Client: The target is a bacterial RES domain-containing protein with this sequence: MIVYRIAKLKKRATDLSGMGAYKEGGRWNNAGTYMLYTSENSSLAYLENLVHFEIENSPPNLYIMSIELKIDDTLIYTLPDKIYPANWQEIGNLQNKRIGDELMEERKFLGIKTRSAINKLEYNYLLNPLFPGYHELVSVRLVEELAVDARLVK

The starting design is a 76-residue minibinder: SERERRNRRYRREFFDEFRRHVRMDLRKIREAEKESEEAAEKAKRRFKSFLRDFAYLYKQLLKDEAEGDDNYNDQF

Predicted starting complex, target first:
């Protein structure tokens, strides 16, 4: 299956390490946990990136990564709806981060399928770079340059 | 410098996590040895795979330190 991720720099467009999440944390991890945030479709990946754009800091181009996952149905954990914390869509929810940290620590799954906080009808795939065999199961298939439409950035 | 202190912290945390996972995998191997030789060999292969993946992450950490780019803003 194919998942999608946006890189802001060409040198990052082949980076599958989850270093940004490790250094800064994210919705589903504390700093110190490796996690690669990807989306089920390229428009969602783009949308997830747009919420961080500022006019003065927006890059002229983005790099869209098409990432192949060589998986079976037992390698992805779909987070059950009943497990989502009450305020999971809010920034800085510590229960979200605890859930993600614990699942990655176990190294039982290649990734976690979670709803997007921006569009809860669609899904993100949160990959574990420490899952055994990760570099055999996860690869960048294509990198395409994407110009940001000026109407999307104000 | 602030950057040097931050990089030393990232390396320390990286190796603390590595050691914790090594202890976990060694325990899994010992438990698998009690079950069968097949289970033990599978657990050892998973551990070798982990060591390779962890070495890759270390190389990326060093590359990031050399390049000085700390702002990803690419997690959700």
């Amino acid at each position: 299956m194919i998942v999608y991720r946006i890189a802001k720099l060409k040198k990052r467009a082949t980076d599958l390490s989850g270093m940004g999440a490790y250094k800064e944390g994210g919705r589903w991890n504390n700093a110190g946990t490796y996690m690669l945030y990807t989306s089920e479709n390229s428009s969602l990946a783009y949308l997830e990136n747009l919420v961080h754009f500022e006019i003065e800091n927006s890059p002229p181009n983005l790099y869209i990564m098409s990432i192949e996952l060589k998986i079976d149905d037992t390698l992805i954990y779909t987070l059950p709806d009943k497990i989502y914390p009450a305020n999971w869509q809010e920034i800085g929810n510590l229960q979200n981060k605890r859930i993600g940290d614990e699942l990655m620590e176990e190294r039982k799954f290649l990734g976690i399928k979670t709803r997007s906080a921006i569009n809860k009808l669609e899904y993100n795939y949160l990959l574990n770079p420490l899952f055994p065999g990760y570099h055999e199961l996860v690869s960048v298939r294509l990198v395409e340059e994407l110009a940001v439409d000026a109407r999307l950035v104000k | 410098s602030e950057r040097e202190r931050r990089n030393r912290r990232y390396r320390r945390e990286f190796f603390d996590e590595f050691r914790r996972h090594v202890r976990m995998d060694l325990r899994k191997i010992r438990e698998a040895e009690k079950e069968s030789e097949e289970a033990a060999e599978k657990a050892k292969r998973r551990f070798k795979s982990f060591l390779r993946d962890f070495a890759y992450l270390y190389k990326q950490l060093l590359k990031d330190e050399a390049e000085g780019d700390d702002n990803y803003n690419d997690q959700f």

Where does it sit?

Consultant: Its two helices lie across the target's Tyr22, Tyr34, Glu105, Arg107 and the stretch from Pro129 to His135. The end of helix 2 and an acidic tail meet the target's Arg5, Lys11, Arg12 and Lys23, and the tail finishes against the target's Tyr37. Every structure and every change in binding discussed here is a computed prediction, and none is a measurement.

Client: What happens with D25E and D74T? The binder's Asp25, in helix 1, forms a salt bridge with the target's Arg107, and Asp74, in the tail, forms one with the target's Arg5.

Consultant: The prediction is about level, so the start remains the current lead. Glu25 keeps its bridge. Thr74 instead hydrogen-bonds to the target's Arg5 and Asn49 and touches its His52, which may offset the lost charge pair.

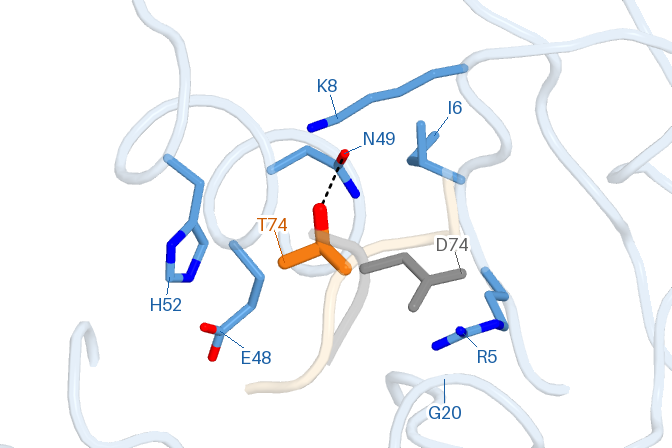
D74T near the target's Arg5, Asn49 and His52, with the old side chain gray, the new one orange and target residues blue. Here and below, any dashes link polar atoms that lie close in one sampled model; the discussion ignores those that don't recur across predictions.

Client: And H21Y with Q75S? His21, in helix 1, touches the target's Glu105 and hydrogen-bonds to its Arg107, while the tail's Gln75 only grazes the target around Gly25.

Consultant: There is little change, and neither is kept. Tyr21 loses the hydrogen bond but lies against the target's Glu105, Arg107 and Leu130. Ser75 hydrogen-bonds to the target's Gly25 backbone and His52. Gains and losses may cancel.

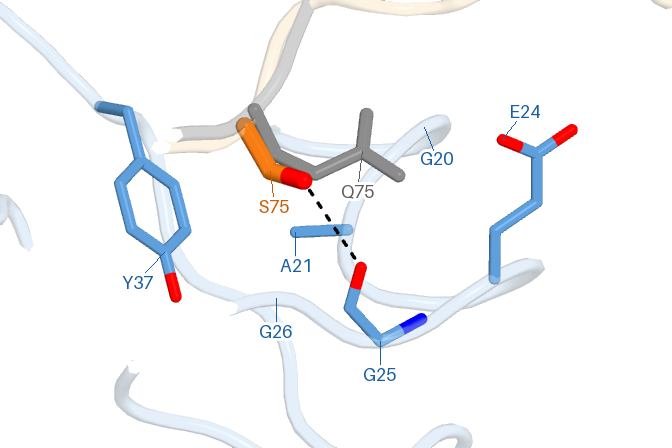
Q75S beside the target's Glu24, Gly25, Gly26 and Tyr37.

Client: What about R46D and D53N in helix 2? Arg46 bonds to the target's Arg107 backbone and touches its Pro132; Asp53 bonds to the target's Gly133 backbone and touches its His135.

Consultant: The modelled interface improves greatly, and this variant becomes the current lead. Asp46 still touches Pro132, while Asn53 hydrogen-bonds to the target backbone at Pro129, Leu130 and Phe131. An amide can donate hydrogen bonds to backbone carbonyls, which a carboxylate cannot. Removing a positive charge near Arg107 could also help, so the credit belongs to the pair.

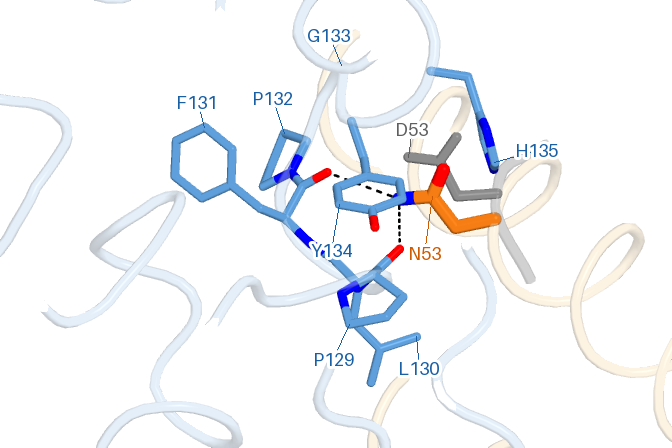
D53N against the target's stretch from Pro129 to His135.

Client: Suppose N53D comes with Y72T. Asn53 has those backbone bonds, and the tail's Tyr72 now only brushes the target's Glu24.

Consultant: That variant comes out far behind in the prediction. Asp53 loses the backbone bonds, the binder's Tyr56 lets go of the target's Leu16 and Ser17, and Thr72 hardly reaches the target. The missing amide is the likeliest cause, although Y72T may contribute.

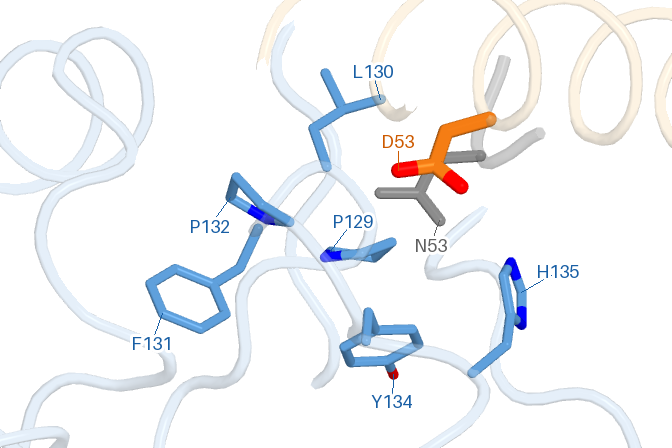
N53D beside the target's Pro129, Leu130, Phe131 and His135.

Client: How do K28N and D64S fare? Lys28, in helix 1, lies near the target's Arg107, and Asp64, in helix 2, pairs with the target's Arg12 and Lys23.

Consultant: They are favored by the calculation, and both join the current lead. Asn28 has no steady contact, Ser64 hydrogen-bonds to Lys23, and the binder's His21 gains a hydrogen bond to the target's Glu105. Relief of repulsion between Lys28 and Arg107 is plausible, but neither substitution is assessed alone.

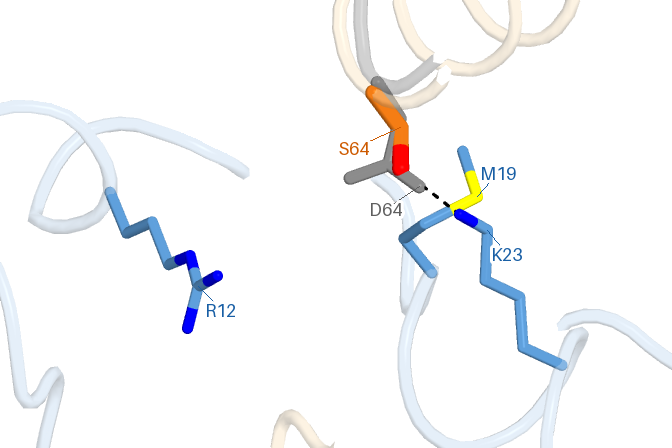
D64S with the target's Arg12, Met19 and Lys23.

Client: What does Y56R do? Tyr56, in helix 2, hydrogen-bonds to the target's Asp15 and Leu16 backbone and rests on its Ser17 and His135.

Consultant: It makes no clear difference, and tyrosine stays. Arg56 touches and hydrogen-bonds to His135, perhaps making up for the contacts it gives away.

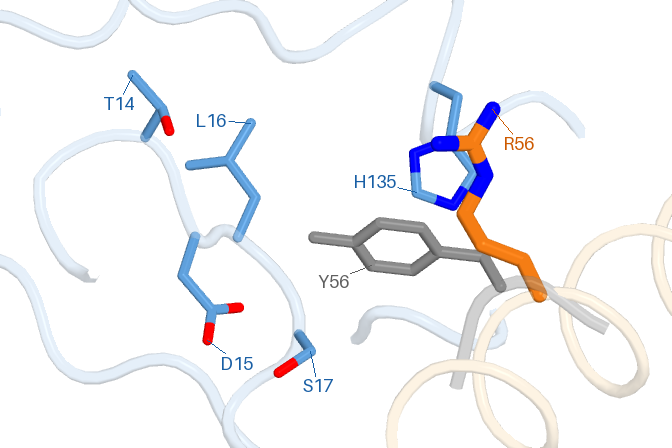
Y56R near the target's Asp15, Leu16, Ser17 and His135.

Client: And N73Y? The tail's Asn73 bonds through its backbone to the target's Lys8 and touches the target's His52.

Consultant: The modelled interface deteriorates. Tyr73 finds no lasting partner, and contacts shift along the rest of the tail, suggesting that the bulky ring is hard to accommodate.

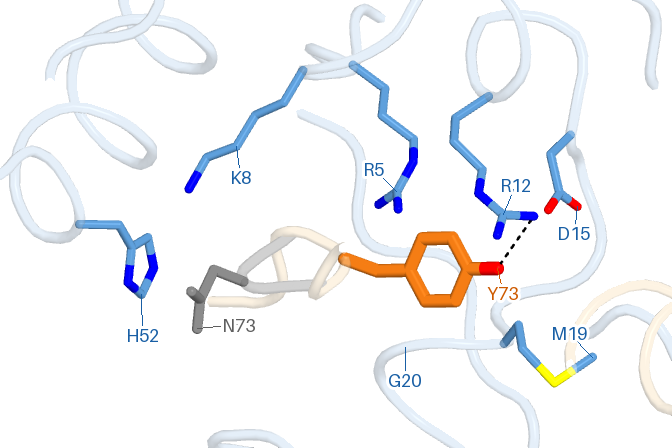
N73Y among the target's Arg5, Lys8, Arg12 and His52.

Client: What about H21L? The binder's His21 now hydrogen-bonds to the target's Glu105 and Arg107 and leans on its Leu130.

Consultant: Leucine is disfavored by the calculation. It touches only Arg107 and cannot hydrogen-bond through its side chain. Since tyrosine is tolerated in an earlier pair, the site may prefer a polar ring that spans Glu105 and Arg107.

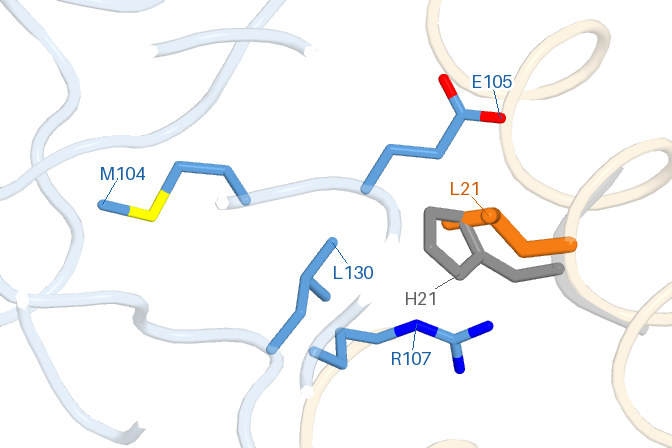
H21L facing the target's Glu105, Arg107 and Leu130.

Client: Take Y10H with Q75H. Tyr10, in helix 1, lies against the target's Tyr22 and Lys23. The tail's Gln75 bonds to the target's Gly25 and His52 and touches its Ala21, Gly26 and Tyr37.

Consultant: The pair falls behind in the prediction. His10 preserves tyrosine's contacts, but His75 holds only His52, and the binder's Asn73 loses its bond to the target's Lys8. That points toward the tail substitution without isolating it.

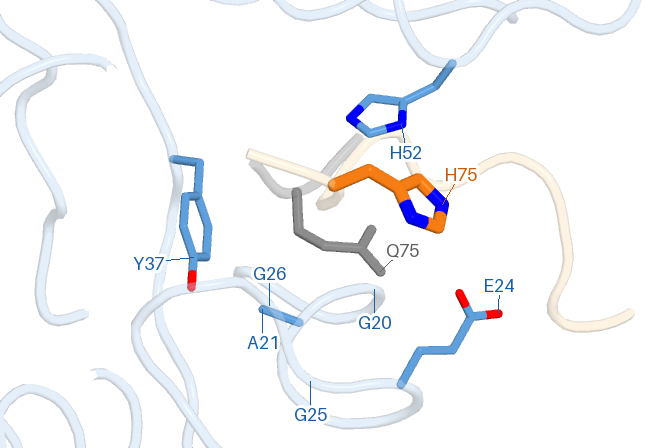
Q75H near the target's Gly25, Gly26, Tyr37 and His52.

Client: How about D74E? The binder's Asp74 holds the target's Arg5 through both a salt bridge and a backbone hydrogen bond.

Consultant: The modelled interface deteriorates despite the conserved charge. Glu74 scarcely reaches Arg5, and its tail neighbors lose bonds to the target's Lys8 and Gly25. Threonine is tolerated in an earlier pair without the bridge, so the longer acid probably costs more by displacing the tail.

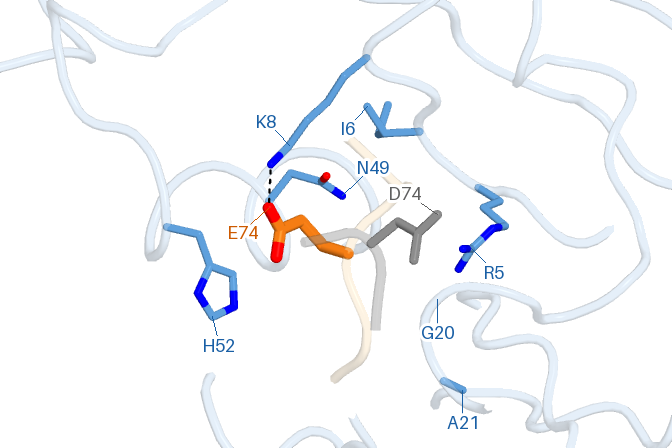
D74E with the target's Arg5, Lys8 and His52.

Client: What of H21F and F50N? The binder's His21 bonds to the target's Glu105 and Arg107, and Phe50, in helix 2, rests against that same arginine.

Consultant: The calculation disfavors this variant. Phe21 touches the target's Arg107 and Leu130 but not Glu105, while Asn50 hydrogen-bonds to Arg107. Losing Glu105 echoes the leucine result, though removing the Phe50 ring may matter too.

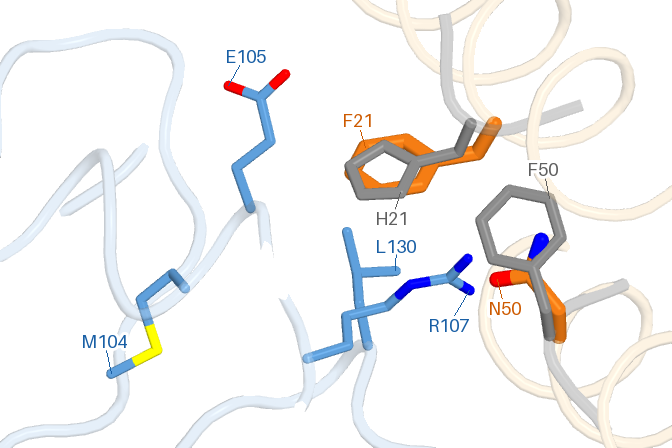
H21F and F50N around the target's Glu105, Arg107 and Leu130.

Client: And E17L? Glu17, in helix 1, sits close to the target's Glu105.

Consultant: It comes out ahead in the prediction and enters the current lead. Leu17 nestles against the target's Tyr34 and Leu130. This single substitution probably both removes repulsion between acids and covers a hydrophobic patch.

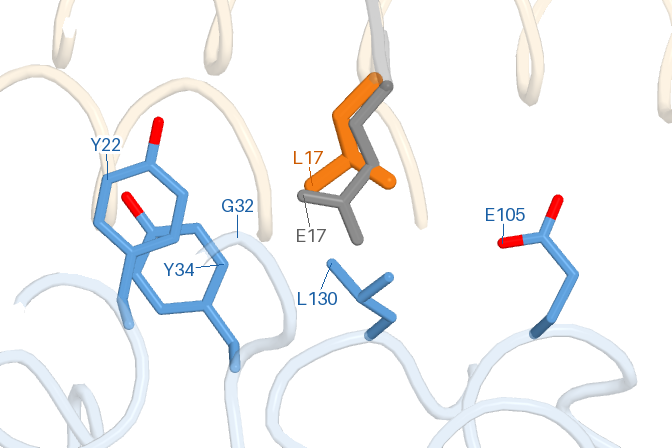
E17L beside the target's Tyr34, Glu105 and Leu130.

Client: What happens with S49D? Ser49, in helix 2, touches the target's Pro132 and bonds to its Gly133 backbone.

Consultant: The prediction holds steady, so serine stays. Asp49 makes the same contacts, suggesting that either small polar side chain serves.

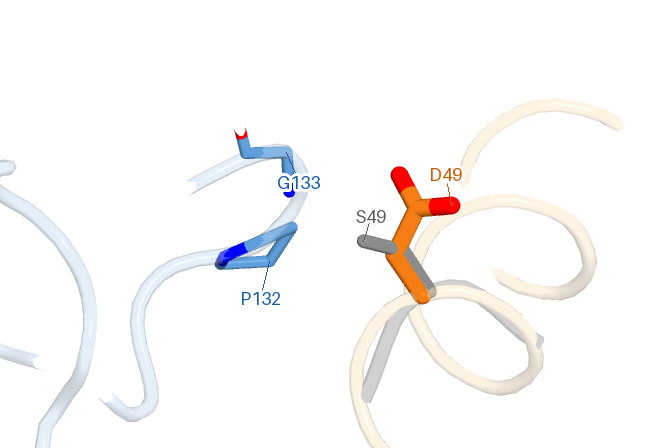
S49D next to the target's Pro132 and Gly133.

Client: And Y10I? The binder's Tyr10 touches the target's Tyr22 and Lys23, and its backbone bonds to Tyr22.

Consultant: The two rank about equally, and tyrosine is retained. Ile10 loses Lys23 but keeps its hold on Tyr22, so an aromatic ring seems unnecessary.

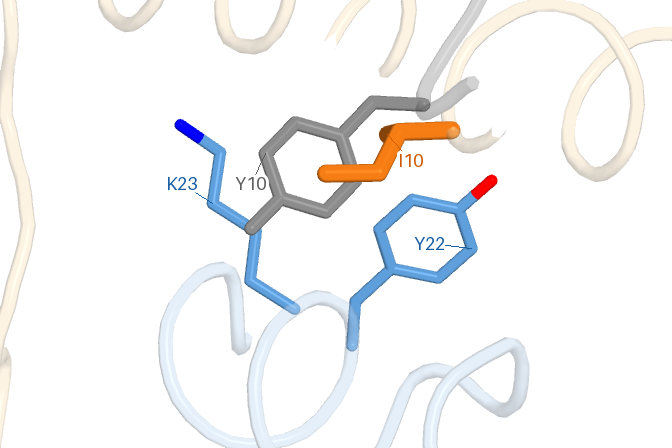
Y10I against the target's Tyr22 and Lys23.

Client: What about Y72Q? In the current lead, Tyr72 lies across the target's Arg12, Met19, Gly20 and Lys23.

Consultant: The result is essentially unchanged, and the substitution is not kept. Gln72 makes only glancing contacts. The binder's Asn71 and Gln75 pick up the target's Glu24 and His52, respectively, so the tail may compensate by rearranging.

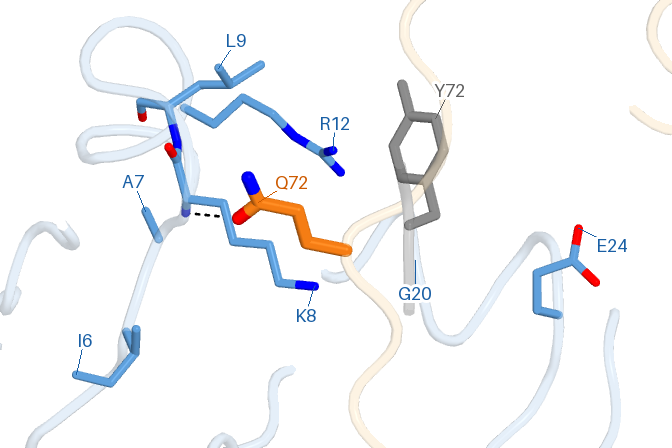
Y72Q near the target's Lys8, Arg12, Gly20 and Glu24.

Client: How do L57H and E67Q do in helix 2? Leu57 touches the target's Ser17 and Tyr34, and Glu67 pairs with the target's Lys11.

Consultant: They roughly tie with the current lead, which stands. His57 keeps leucine's partners, while Gln67 all but loses Lys11. That salt bridge may contribute little.

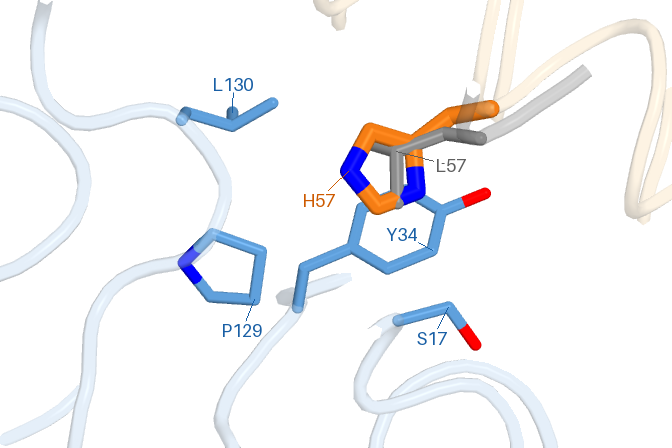
L57H with the target's Ser17, Tyr34, Pro129 and Leu130.

Client: And N71Q? The tail's Asn71 has no stable target contact.

Consultant: The calculation shows no real preference, so asparagine remains. Gln71 gains a backbone hydrogen bond to the target's Arg12; the contacts do not explain why this brings no benefit.

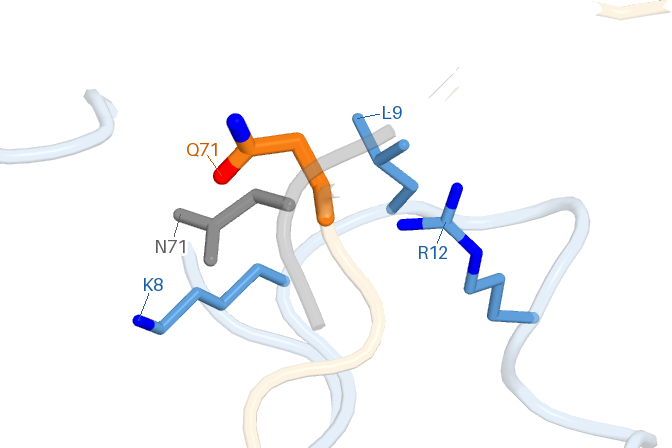
N71Q near the target's Lys8, Leu9 and Arg12.

Client: What about E13W with D74L? Glu13, in helix 1, skims the target's Tyr22 and Gly32, and the tail's Asp74 still holds the target's Arg5.

Consultant: The variant comes out about even and is not carried forward. Trp13 settles on the target's Tyr22, Ala31 and Gly32, while Leu74 trades Arg5 for the target's Asn49. A gain at one position could be masking a loss at the other.

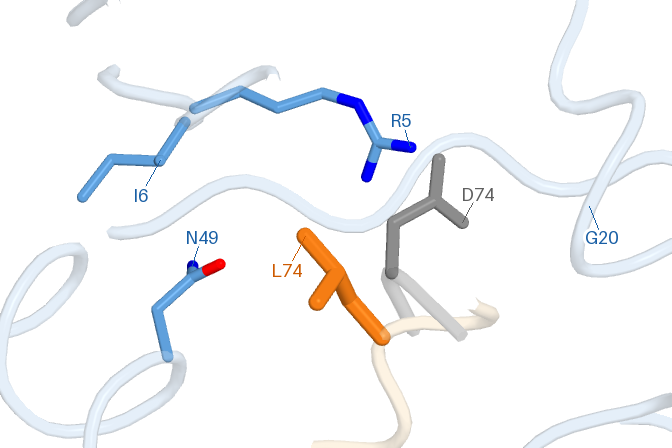
D74L with the target's Arg5, Ile6, Gly20 and Asn49.

Client: And Q60D with F76N? Gln60, in helix 2, touches the target's Ser17. The tail's Phe76 bonds backbone to backbone with the target's Arg27 and sits among its Tyr37, Thr38, Glu48 and Asn124.

Consultant: The prediction hardly moves, and the current lead stays. Asp60 lies near the like charge of the target's Asp15, and Asn76 keeps only Tyr37. The contacts do not account for this tolerance.

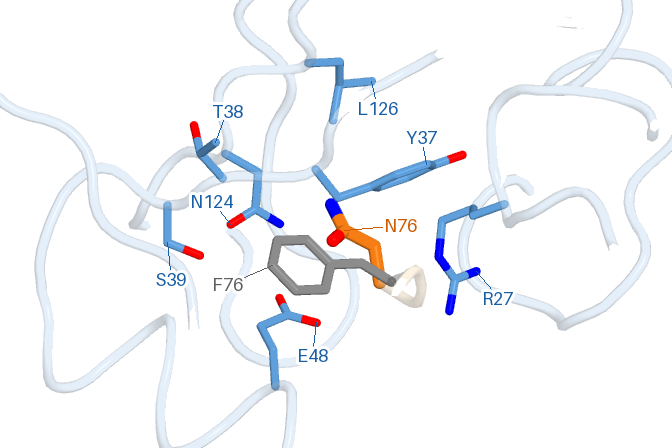
F76N among the target's Arg27, Tyr37, Thr38, Glu48 and Asn124.

Client: Which design is best overall?

Consultant: The one carrying E17L, K28N, R46D, D53N and D64S. It comes out far ahead of the start in the prediction, with a confidently modelled interface. Its sequence is: SERERRNRRYRREFFDLFRRHVRMDLRNIREAEKESEEAAEKAKRDFKSFLRNFAYLYKQLLKSEAEGDDNYNDQF

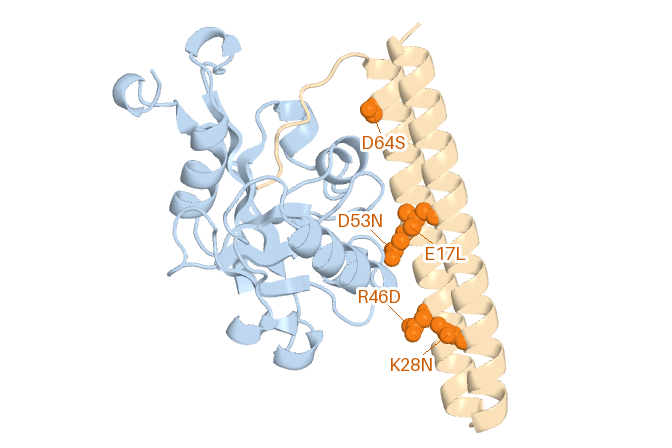
The whole final complex, with the target pale blue, the binder pale orange and side chains that differ from the start as orange spheres.

Client: So what does this target want from a binder?

Consultant: The predictions favor a binder centered on the target's Leu130 and its surroundings. That means a hydrophobic side chain at binder position 17 against the target's Tyr34 and Leu130, and a polar ring such as histidine at 21 spanning the target's Glu105 and Arg107. Judging from paired substitutions, it also means asparagine at 53 to bond with the target backbone from Pro129 to Phe131. In the tail, the calculation favors keeping Asn73, Asp74 and probably Gln75.

The predictions argue against acids at binder positions 17 and 53, leucine and probably phenylalanine at 21, tyrosine at 73, glutamate at 74, and possibly positive charges near the target's Arg107. Binder positions 10, 49, 56, 71 and 72 each tolerate a single substitution, so even a well-connected side chain is not always needed for predicted binding.